User: The target is the Ada DNA repair metal-binding domain-containing protein from Nitrosopumilaceae.

Target sequence: MYHASQIFGGLKMAGYLGDAKSKLVHHLACKKKECDIYNIDMKHRQYFTPDILEQATNQGFIPCKFCIQH

Starting antibody Fv, numbered sequentially along each chain: VH: EVQLVESGGGLVKPGGSLRLSCAASGFILNNYAMNWVRQAPGKGLEWVGRIFIYNNGSPTDYAAPVKGRFTISRDDSKNTLYLQMNSLKSEDTAVYYCTTMNYNLSVRSLGDYWGQGTLVTVSS VL: QSVLTQPPSVSGAPGQRVTISCTGSSSNIGDLPFVYWYQQLPGTAPKLIIYGDNNRPSGVPDRFSASKSGPSASLAITGLQAEDEADYYCQSFYSSRDKAVVFGTGTKVTVL

Structure prediction before any mutation:
């Protein structure tokens, strides 16, 4: 069901991912190997609504210097 | 429009306890991370701790000198942040600020807001 | 507690440029998190003037600027004015998993 929705809807990838362990937020379209995103435990992952950097920093996440540009 | 007002400071003996309050207006406190920062008289700024937002929770982090003695909490119904300070020491004497300390600012973020501070004096 | 080291004081005449350094150990600063700068006028709460290494919040004049290289950061104030007389603090994070906040030791700016 989820896969069919992606095929028909052209769903966007999530823009930002928070890591509650590291306290960092990453920009997924700009990720670098230094971000180590694939090792973030599922229980620490935070997605945002709205999916913008300001939502993450309002919640206390710290911008990752490798993938976040100001 | 956004305002933070600390209260509850005062004189307390070593080993005592005190609870500080930070009343927020102009925004819904529970939607945002908040920080406590202190400043001893004539000294620099020192971070005390934070409460931030993660999924269904509001986890907290503390500076090493206060960990285990201080607790940050908030009351959604009163739009108020708290700092519970136990086992107070003379080195805890400071003005205590509550602050947003947002790490990215734009028209879409909560800005940089600080209260006026409340003085805690720990003395025999 | 760990600190970021700043000069205790700097001074300049009106219209001049002053700079404030901010230096920590390489293991604690400059690897991962951004650097922030706060201004504290006498008797008031701190105010953020630089975020994310070199960005100014709305309302902060462009005579304030900052840079960062490795474990060191610098705040520059050009066109120094009397109202710039204040204490200035850099702020960053430990590179540990807890990302504890660390402030610099503070610098008093005096306008001559």
């Amino acid at each position: 069901m989820y896969h069919a929705s992606q095929i028909f809807g052209g769903l966007k990838m999530a823009g930002y991912l928070g890591d509650a362990k590291s306290k960092l937020v990453h920009h997924l379209a700009c990720k670098k190997k230094e971000c180590d995103i694939y090792n973030i435990d599922m229980k620490h992952r935070q997605y945002f609504t709205p999916d913008i950097l300001e939502q993450a920093t309002n919640q206390g996440f710290i911008p990752c210097k490798f993938c976040i540009q100001h | 429009e956004v305002q933070l007002v600390e209260s509850g400071g005062g004189l307390v003996k070593p080993g005592g306890s005190l609870r500080l309050s930070c009343a927020a207006s102009g925004f819904i406190l529970n939607n945002y991370a908040m920080n406590w920062v202190r400043q001893a008289p004539g000294k620099g700024l020192e971070w005390v701790g934070r409460i931030f937002i993660y999924n269904n929770g509001s986890p907290t982090d503390y500076a090493a000198p206060v960990k285990g003695r201080f607790t940050i909490s908030r009351d959604d119904s009163k739009n108020t942040l708290y700092l519970q300070m136990n086992s107070l020491k003379s080195e805890d004497t400071a003005v205590y600020y509550c602050t947003t300390m947002n790490y990215n600012l734009s028209v879409r973020s909560l800005g940089d807001y600080w209260g006026q501070g409340t003085l805690v004096t720990v003395s025999s | 507690q760990s600190v970021l080291t700043q000069p205790p004081s700097v001074s300049g005449a009106p219209g001049q440029r002053v700079t404030i350094s901010c230096t920590g150990s390489s293991s604690n600063i400059g690897d991962l998190p951004f650097v922030y700068w706060y201004q504290q006028l006498p008797g008031t709460a701190p105010k953020l003037i630089i975020y994310g290494d070199n960005n100014r919040p709305s309302g902060v004049p462009d005579r304030f600027s900052a840079s960062k290289s490795g474990p060191s950061a610098s705040l520059a104030i050009t066109g120094l004015q009397a109202e710039d007389e204040a204490d200035y603090y850099c702020q960053s994070f430990y590179s540990s998993r807890d990302k504890a906040v660390v402030f610099g030791t503070g610098t008093k700016v005096t306008v001559l």

Reply: All structures and binding changes here are computed predictions, unconfirmed by measurement.

User: Heavy Phe52 contacts target Lys23 and Gly60, while heavy Leu105 has no steady partner. Light Pro33 grazes target Lys65, and light Phe34 lies against Pro63, Lys65 and His70. Is a mutant with heavy F52L and L105I plus light P33Y and F34Y likely to gain or lose affinity?

Reply: Likely to gain, and all four replacements carry forward. Heavy Leu52 keeps the same partners, and heavy Ile105 reaches target Leu53. Light Tyr33 meets target Leu24 and Ile62 and hydrogen-bonds to the Ser22 backbone, while light Tyr34 adds bonds to the Lys65 and Ile68 backbones. The new hydroxyls may help, but no replacement can be credited alone.

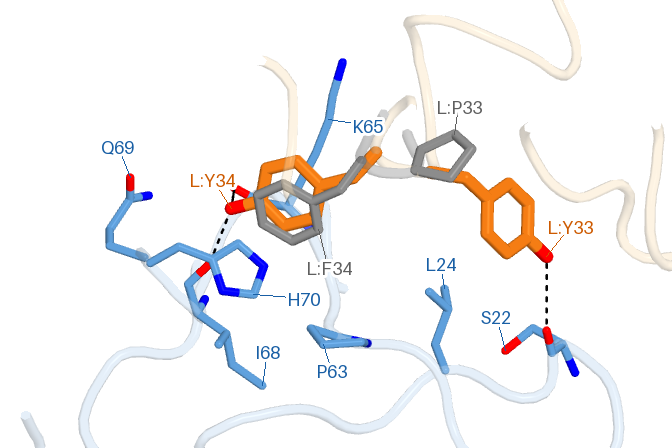
Light F34Y and P33Y, old side chains gray and new orange, with target residues including Ser22, Lys65 and Ile68 in blue. In every panel, a dashed line is a polar contact in that particular model; the text follows the consensus of the predictions, so the two can differ.

User: Heavy Ile53, Ile105 and Arg108 touch target Gln59, Leu53 and Glu54 respectively, and light Tyr33 touches Ser22, Leu24 and Ile62. Do heavy I53T, I105G and R108K with light Y33P strengthen binding?

Reply: No, predicted binding gets far weaker than in the best design so far. Heavy Thr53 keeps only its backbone bonds, Gly105 loses contact and Lys108 just brushes target Glu54. Light Pro33 meets target Lys65 instead. Lost packing at several sites probably adds up.

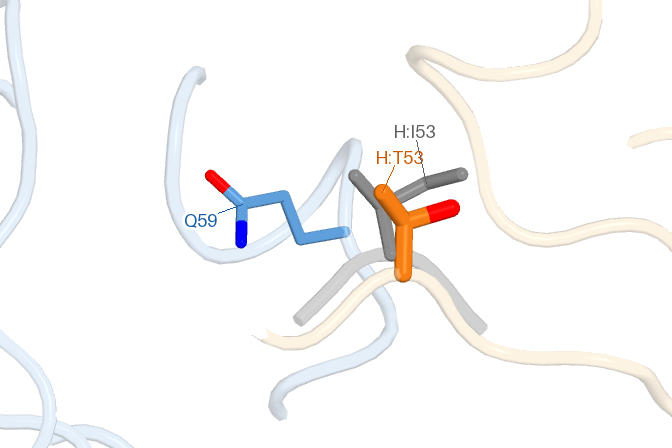
Heavy I53T beside target Gln59.

User: Heavy Tyr54 contacts target Ala20, Lys23, Gln46 and Phe61, and light Phe93 contacts Ile62. What happens with heavy Y54K and I105V plus light Y34F and F93Y?

Reply: Predicted binding decreases sharply, and no reliable pose emerges. Removing the heavy Tyr54 ring and light Tyr34 hydroxyl could both matter.

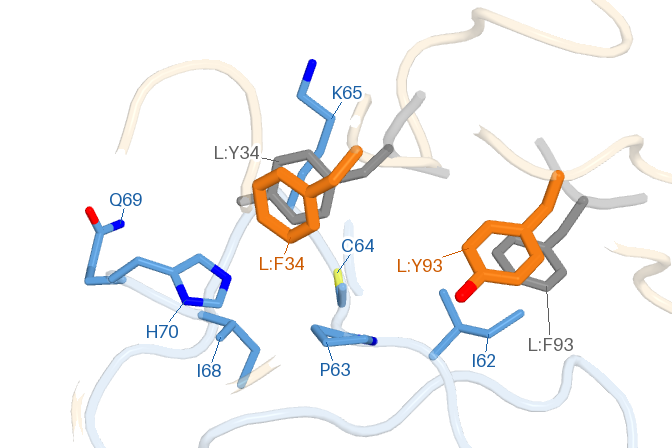
Light Y34F and F93Y near target Ile62, Pro63, Lys65 and His70.

User: Heavy Ile53 rests against target Gln59 and bonds to it through the backbone. With I53T alone, would binding suffer?

Reply: Yes, it is expected to. Thr53 retains the packing and backbone-to-backbone bond but loses another hydrogen bond to Gln59. The larger, nonpolar isoleucine may seat this CDR-H2 loop better.

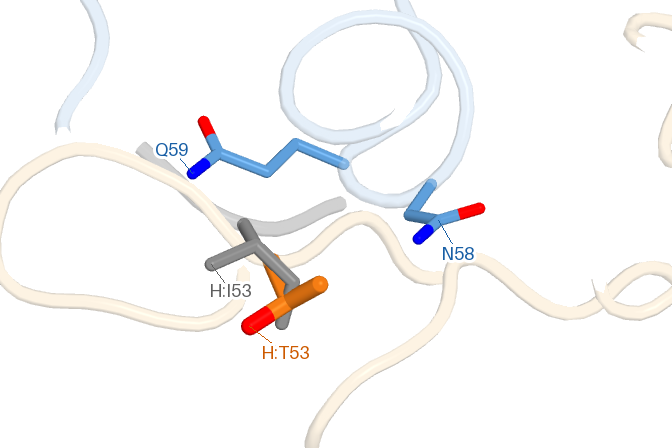
Heavy I53T beside target Asn58 and Gln59.

User: Heavy Arg50 sits against like-charged target Lys23, and heavy Ser109 skims Glu54 and Asn58. Light Tyr34 and Tyr51 both touch target His70. Briefly: heavy R50Q and S109E, light Y34V and Y51L, and binding?

Reply: They impair it greatly in the prediction, leaving the pose uncertain. Two aromatic contacts are removed, and the new glutamate may repel target Glu54.

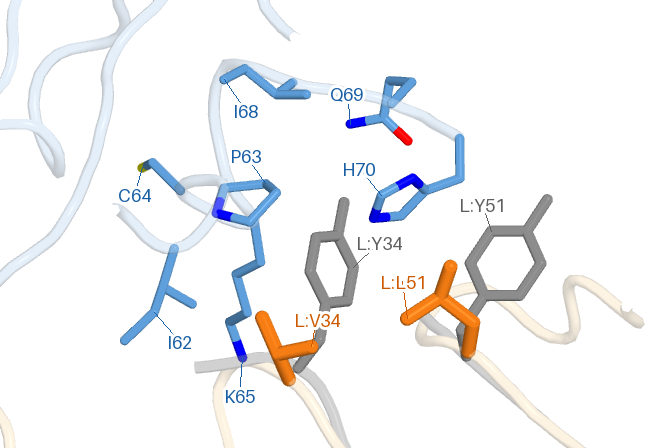
Light Y34V and Y51L laid onto the earlier pose, near target Pro63, Lys65 and His70.

User: Heavy Ala33, in CDR-H1, pairs its backbone with that of target Asn58. True or false: A33G would cost some binding.

Reply: True, a large loss is predicted, with no dependable pose. Glycine can make the same bond, so added flexibility or the missing methyl may be responsible.

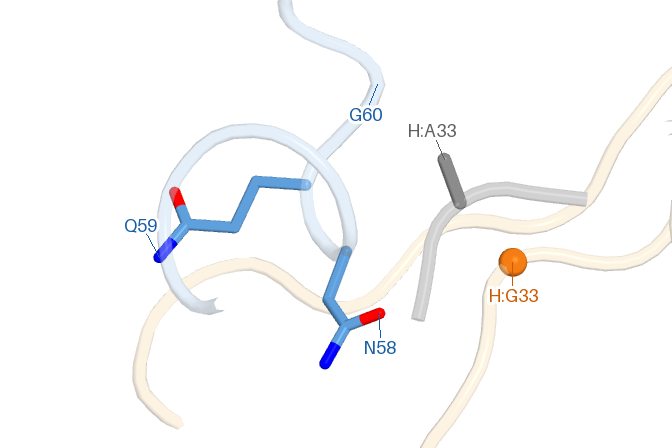
Heavy A33G beside target Asn58, Gln59 and Gly60.

User: Heavy Tyr54 hydrogen-bonds to target Lys23 and the Ala20 backbone and lies against Gln46 and Phe61. Is Y54K alone likely to gain or lose affinity?

Reply: Likely to lose a great deal, and the mutant cannot be placed reliably. Lysine lacks the broad ring and presumably brings unwelcome positive charge toward target Lys23.

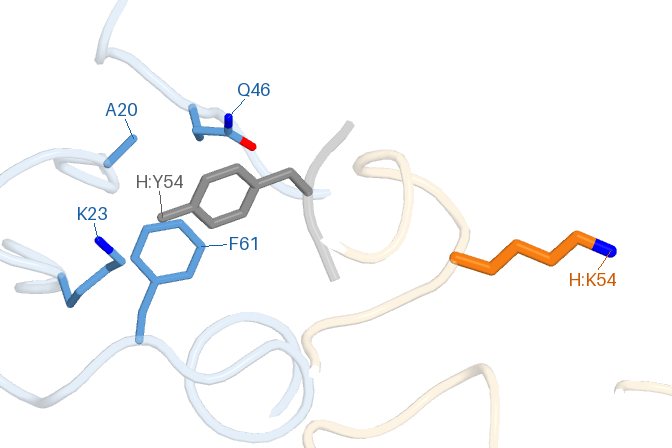
Heavy Y54K laid onto the earlier pose, near target Ala20, Lys23, Gln46 and Phe61.

User: Heavy Leu52 contacts target Lys23 and Gly60. Does L52R strengthen binding?

Reply: No, modelled binding gets much weaker. Arg52 leaves Gly60 but stays against Lys23, suggesting charge repulsion. Neighbouring heavy Ile53 also loses a hydrogen bond to target Gln59.

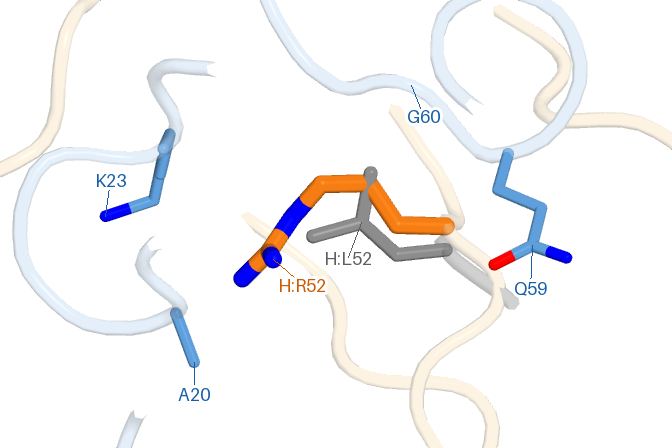
Heavy L52R near target Lys23, Gln59 and Gly60.

User: Heavy Ile105 touches target Leu53, and light Phe93 touches Ile62. Heavy Ser109 grazes target Glu54 and Asn58, as light Leu32 does Leu24 and Lys65. What happens with heavy I105L and S109K plus light L32I and F93W?

Reply: Computed binding decreases. Heavy Leu105 shifts to target Pro63 and His70, light Ile32 reaches Phe66, and light Trp93 stays on Ile62. Heavy Lys109 finds no steady partner, and heavy Ser106 loses its hydrogen bond to target Glu54, which may outweigh the new packing.

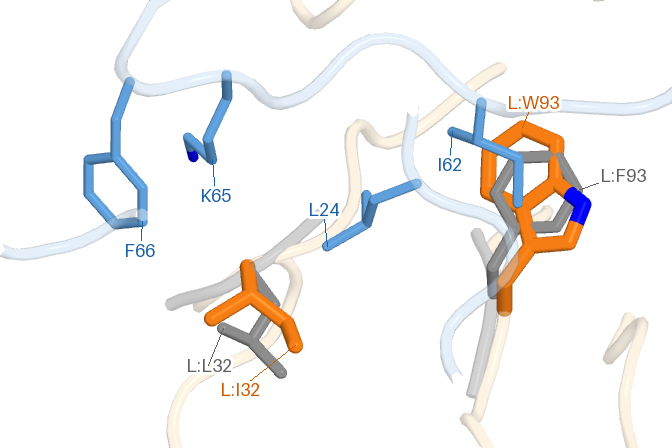
Light L32I and F93W near target Leu24, Ile62, Lys65 and Phe66.

User: Light Asp31 and Leu32 only skim target Lys65, whereas light Tyr34 bonds to its backbone. With light D31N, L32V and Y34G, plus heavy L52I beside target Lys23, would binding suffer?

Reply: Yes, it is predicted to. Heavy Ile52 keeps leucine's partners. Light Val32 gains a backbone bond to target Lys65 and packing against Leu24, Cys64 and Phe66, but light Asn31 and Gly34 hardly reach Lys65. Losing the tyrosine plausibly costs more than valine recovers.

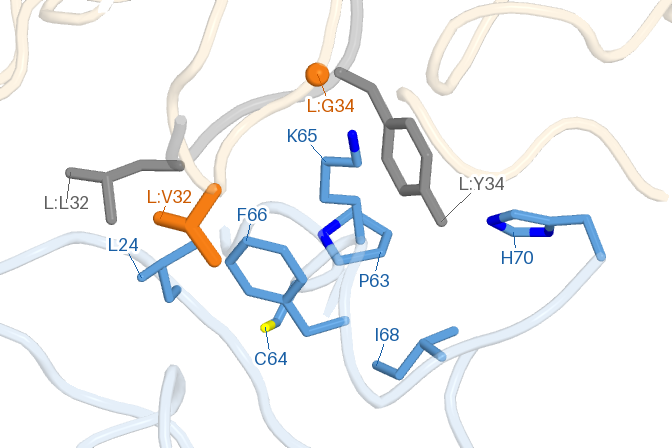
Light L32V and Y34G near target Leu24, Cys64, Lys65 and Phe66.

User: Heavy Leu52 still rests on target Lys23 and Gly60. Briefly: L52N and binding?

Reply: It impairs predicted binding. Asn52 makes only glancing contact, and heavy Ile53 again loses a bond to target Gln59. This spot seems to prefer nonpolar bulk, which could lie along lysine's hydrocarbon stem.

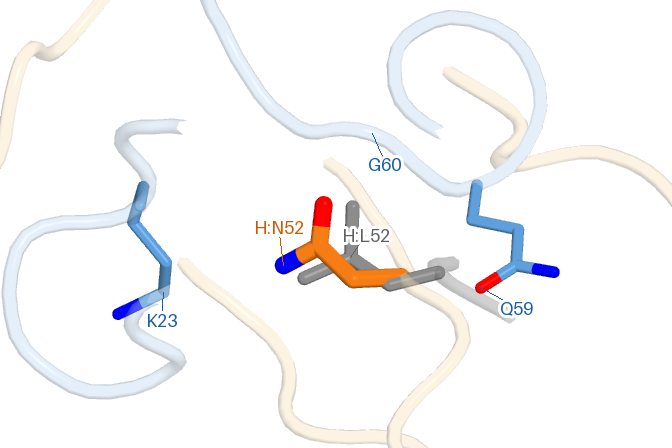
Heavy L52N near target Lys23, Gln59 and Gly60.

User: Heavy Tyr103 contacts target Thr57 and Pro63, and heavy Ile105 contacts Leu53. Light Asp31 and Tyr34 sit by target Lys65. True or false: heavy Y103T and I105V with light D31N and Y34A would cost binding.

Reply: True, the computed loss is large, with no trustworthy pose. Shrinking both tyrosines probably strips away the packing around target Pro63, though their effects cannot be separated.

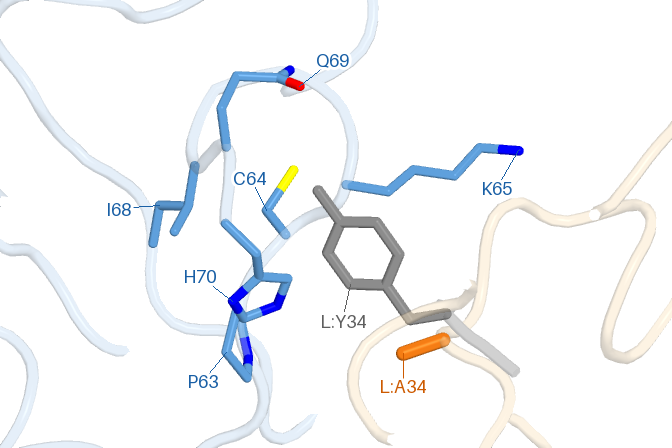
Light Y34A laid onto the earlier pose, near target Pro63, Lys65 and His70.

User: Heavy Arg108, in CDR-H3, lies against target Glu54. Is R108K alone likely to gain or lose affinity?

Reply: Likely to gain, making this the best design so far. Lys108 contacts both target Ile52 and Glu54, and heavy Asn104 gains a hydrogen bond to target His70, although light Tyr33 leaves Leu24. The slimmer side chain may fit better while keeping positive charge near the glutamate.

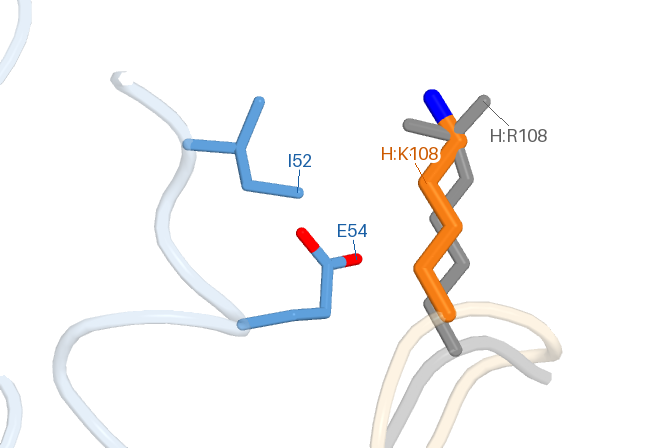
Heavy R108K beside target Ile52 and Glu54.

User: In that design, light Tyr34 contacts target Pro63, Lys65 and His70 and bonds to the Ile68 backbone. Does Y34R strengthen binding?

Reply: No, predicted binding gets far weaker. Arg34 bonds to the backbones of target Pro63, Cys64 and Ile68 but gives up packing against Lys65 and His70. Heavy Asn104 loses His70 too. Extra hydrogen bonds apparently cannot replace the ring.

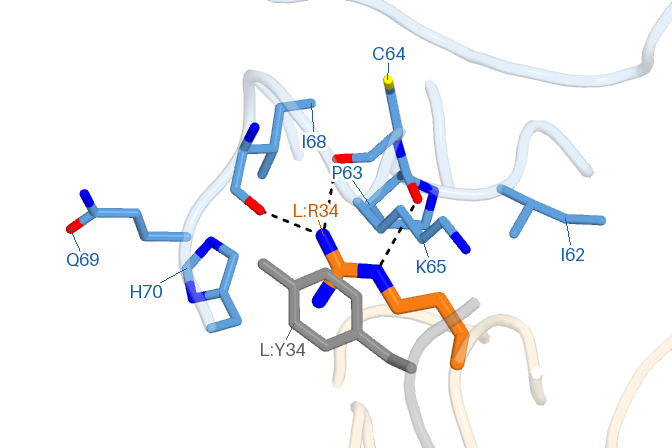
Light Y34R near target Pro63, Cys64, Ile68 and His70.

User: Heavy Lys108 touches target Ile52 and Glu54. What happens with K108F?

Reply: Modelled binding decreases steeply, and the pose is unresolved. A rigid, uncharged ring probably suits the acidic Glu54 less than lysine or arginine does.

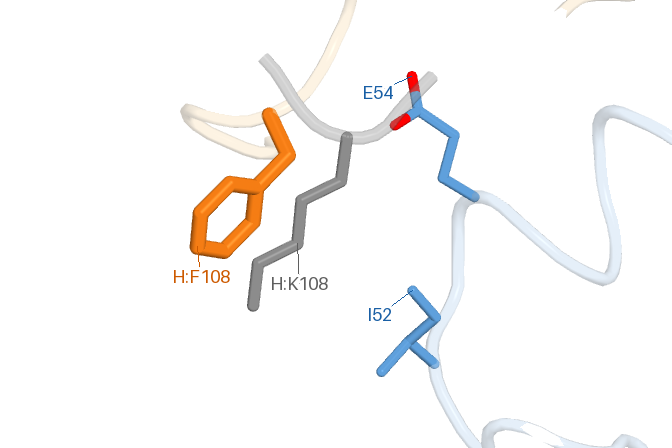
Heavy K108F beside target Ile52 and Glu54.

User: Which design is best overall, and what does this target want?

Reply: The best carries heavy F52L, L105I and R108K with light P33Y and F34Y. It is predicted to bind far better than the start, with a confidently modelled interface.

Its sequence: VH: EVQLVESGGGLVKPGGSLRLSCAASGFILNNYAMNWVRQAPGKGLEWVGRILIYNNGSPTDYAAPVKGRFTISRDDSKNTLYLQMNSLKSEDTAVYYCTTMNYNISVKSLGDYWGQGTLVTVSS VL: QSVLTQPPSVSGAPGQRVTISCTGSSSNIGDLYYVYWYQQLPGTAPKLIIYGDNNRPSGVPDRFSASKSGPSASLAITGLQAEDEADYYCQSFYSSRDKAVVFGTGTKVTVL

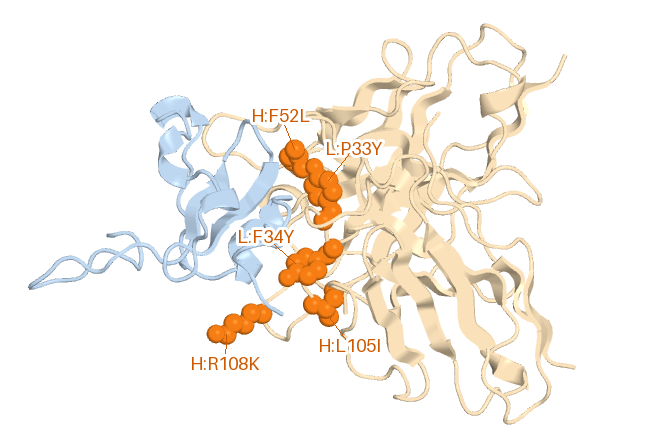
The final complex, target pale blue and binder pale orange, with side chains that differ from the start as orange spheres.

The predictions favor heavy Ala33 and Ile53, whose backbones bond to target Asn58 and Gln59. Beside them, they favor nonpolar heavy Leu52 against target Lys23 and Gly60, and aromatic heavy Tyr54 against Ala20, Gln46 and Phe61. In CDR-H3, polar Asn102 and Ser106 bond to the target's helix, and lysine is preferred at heavy 108, beside target Glu54. At light 34, tyrosine offers both a ring for target Pro63, Lys65 and His70 and a hydroxyl for the Ile68 backbone.

Single replacements argue against glycine at heavy 33, positive charge at heavy 52 or 54, small polar residues at heavy 52 or 53, phenylalanine at heavy 108 and arginine at light 34. Heavy Ile105 and light Tyr33 are less certain, since they arrive with other replacements and are not among the final interface contacts.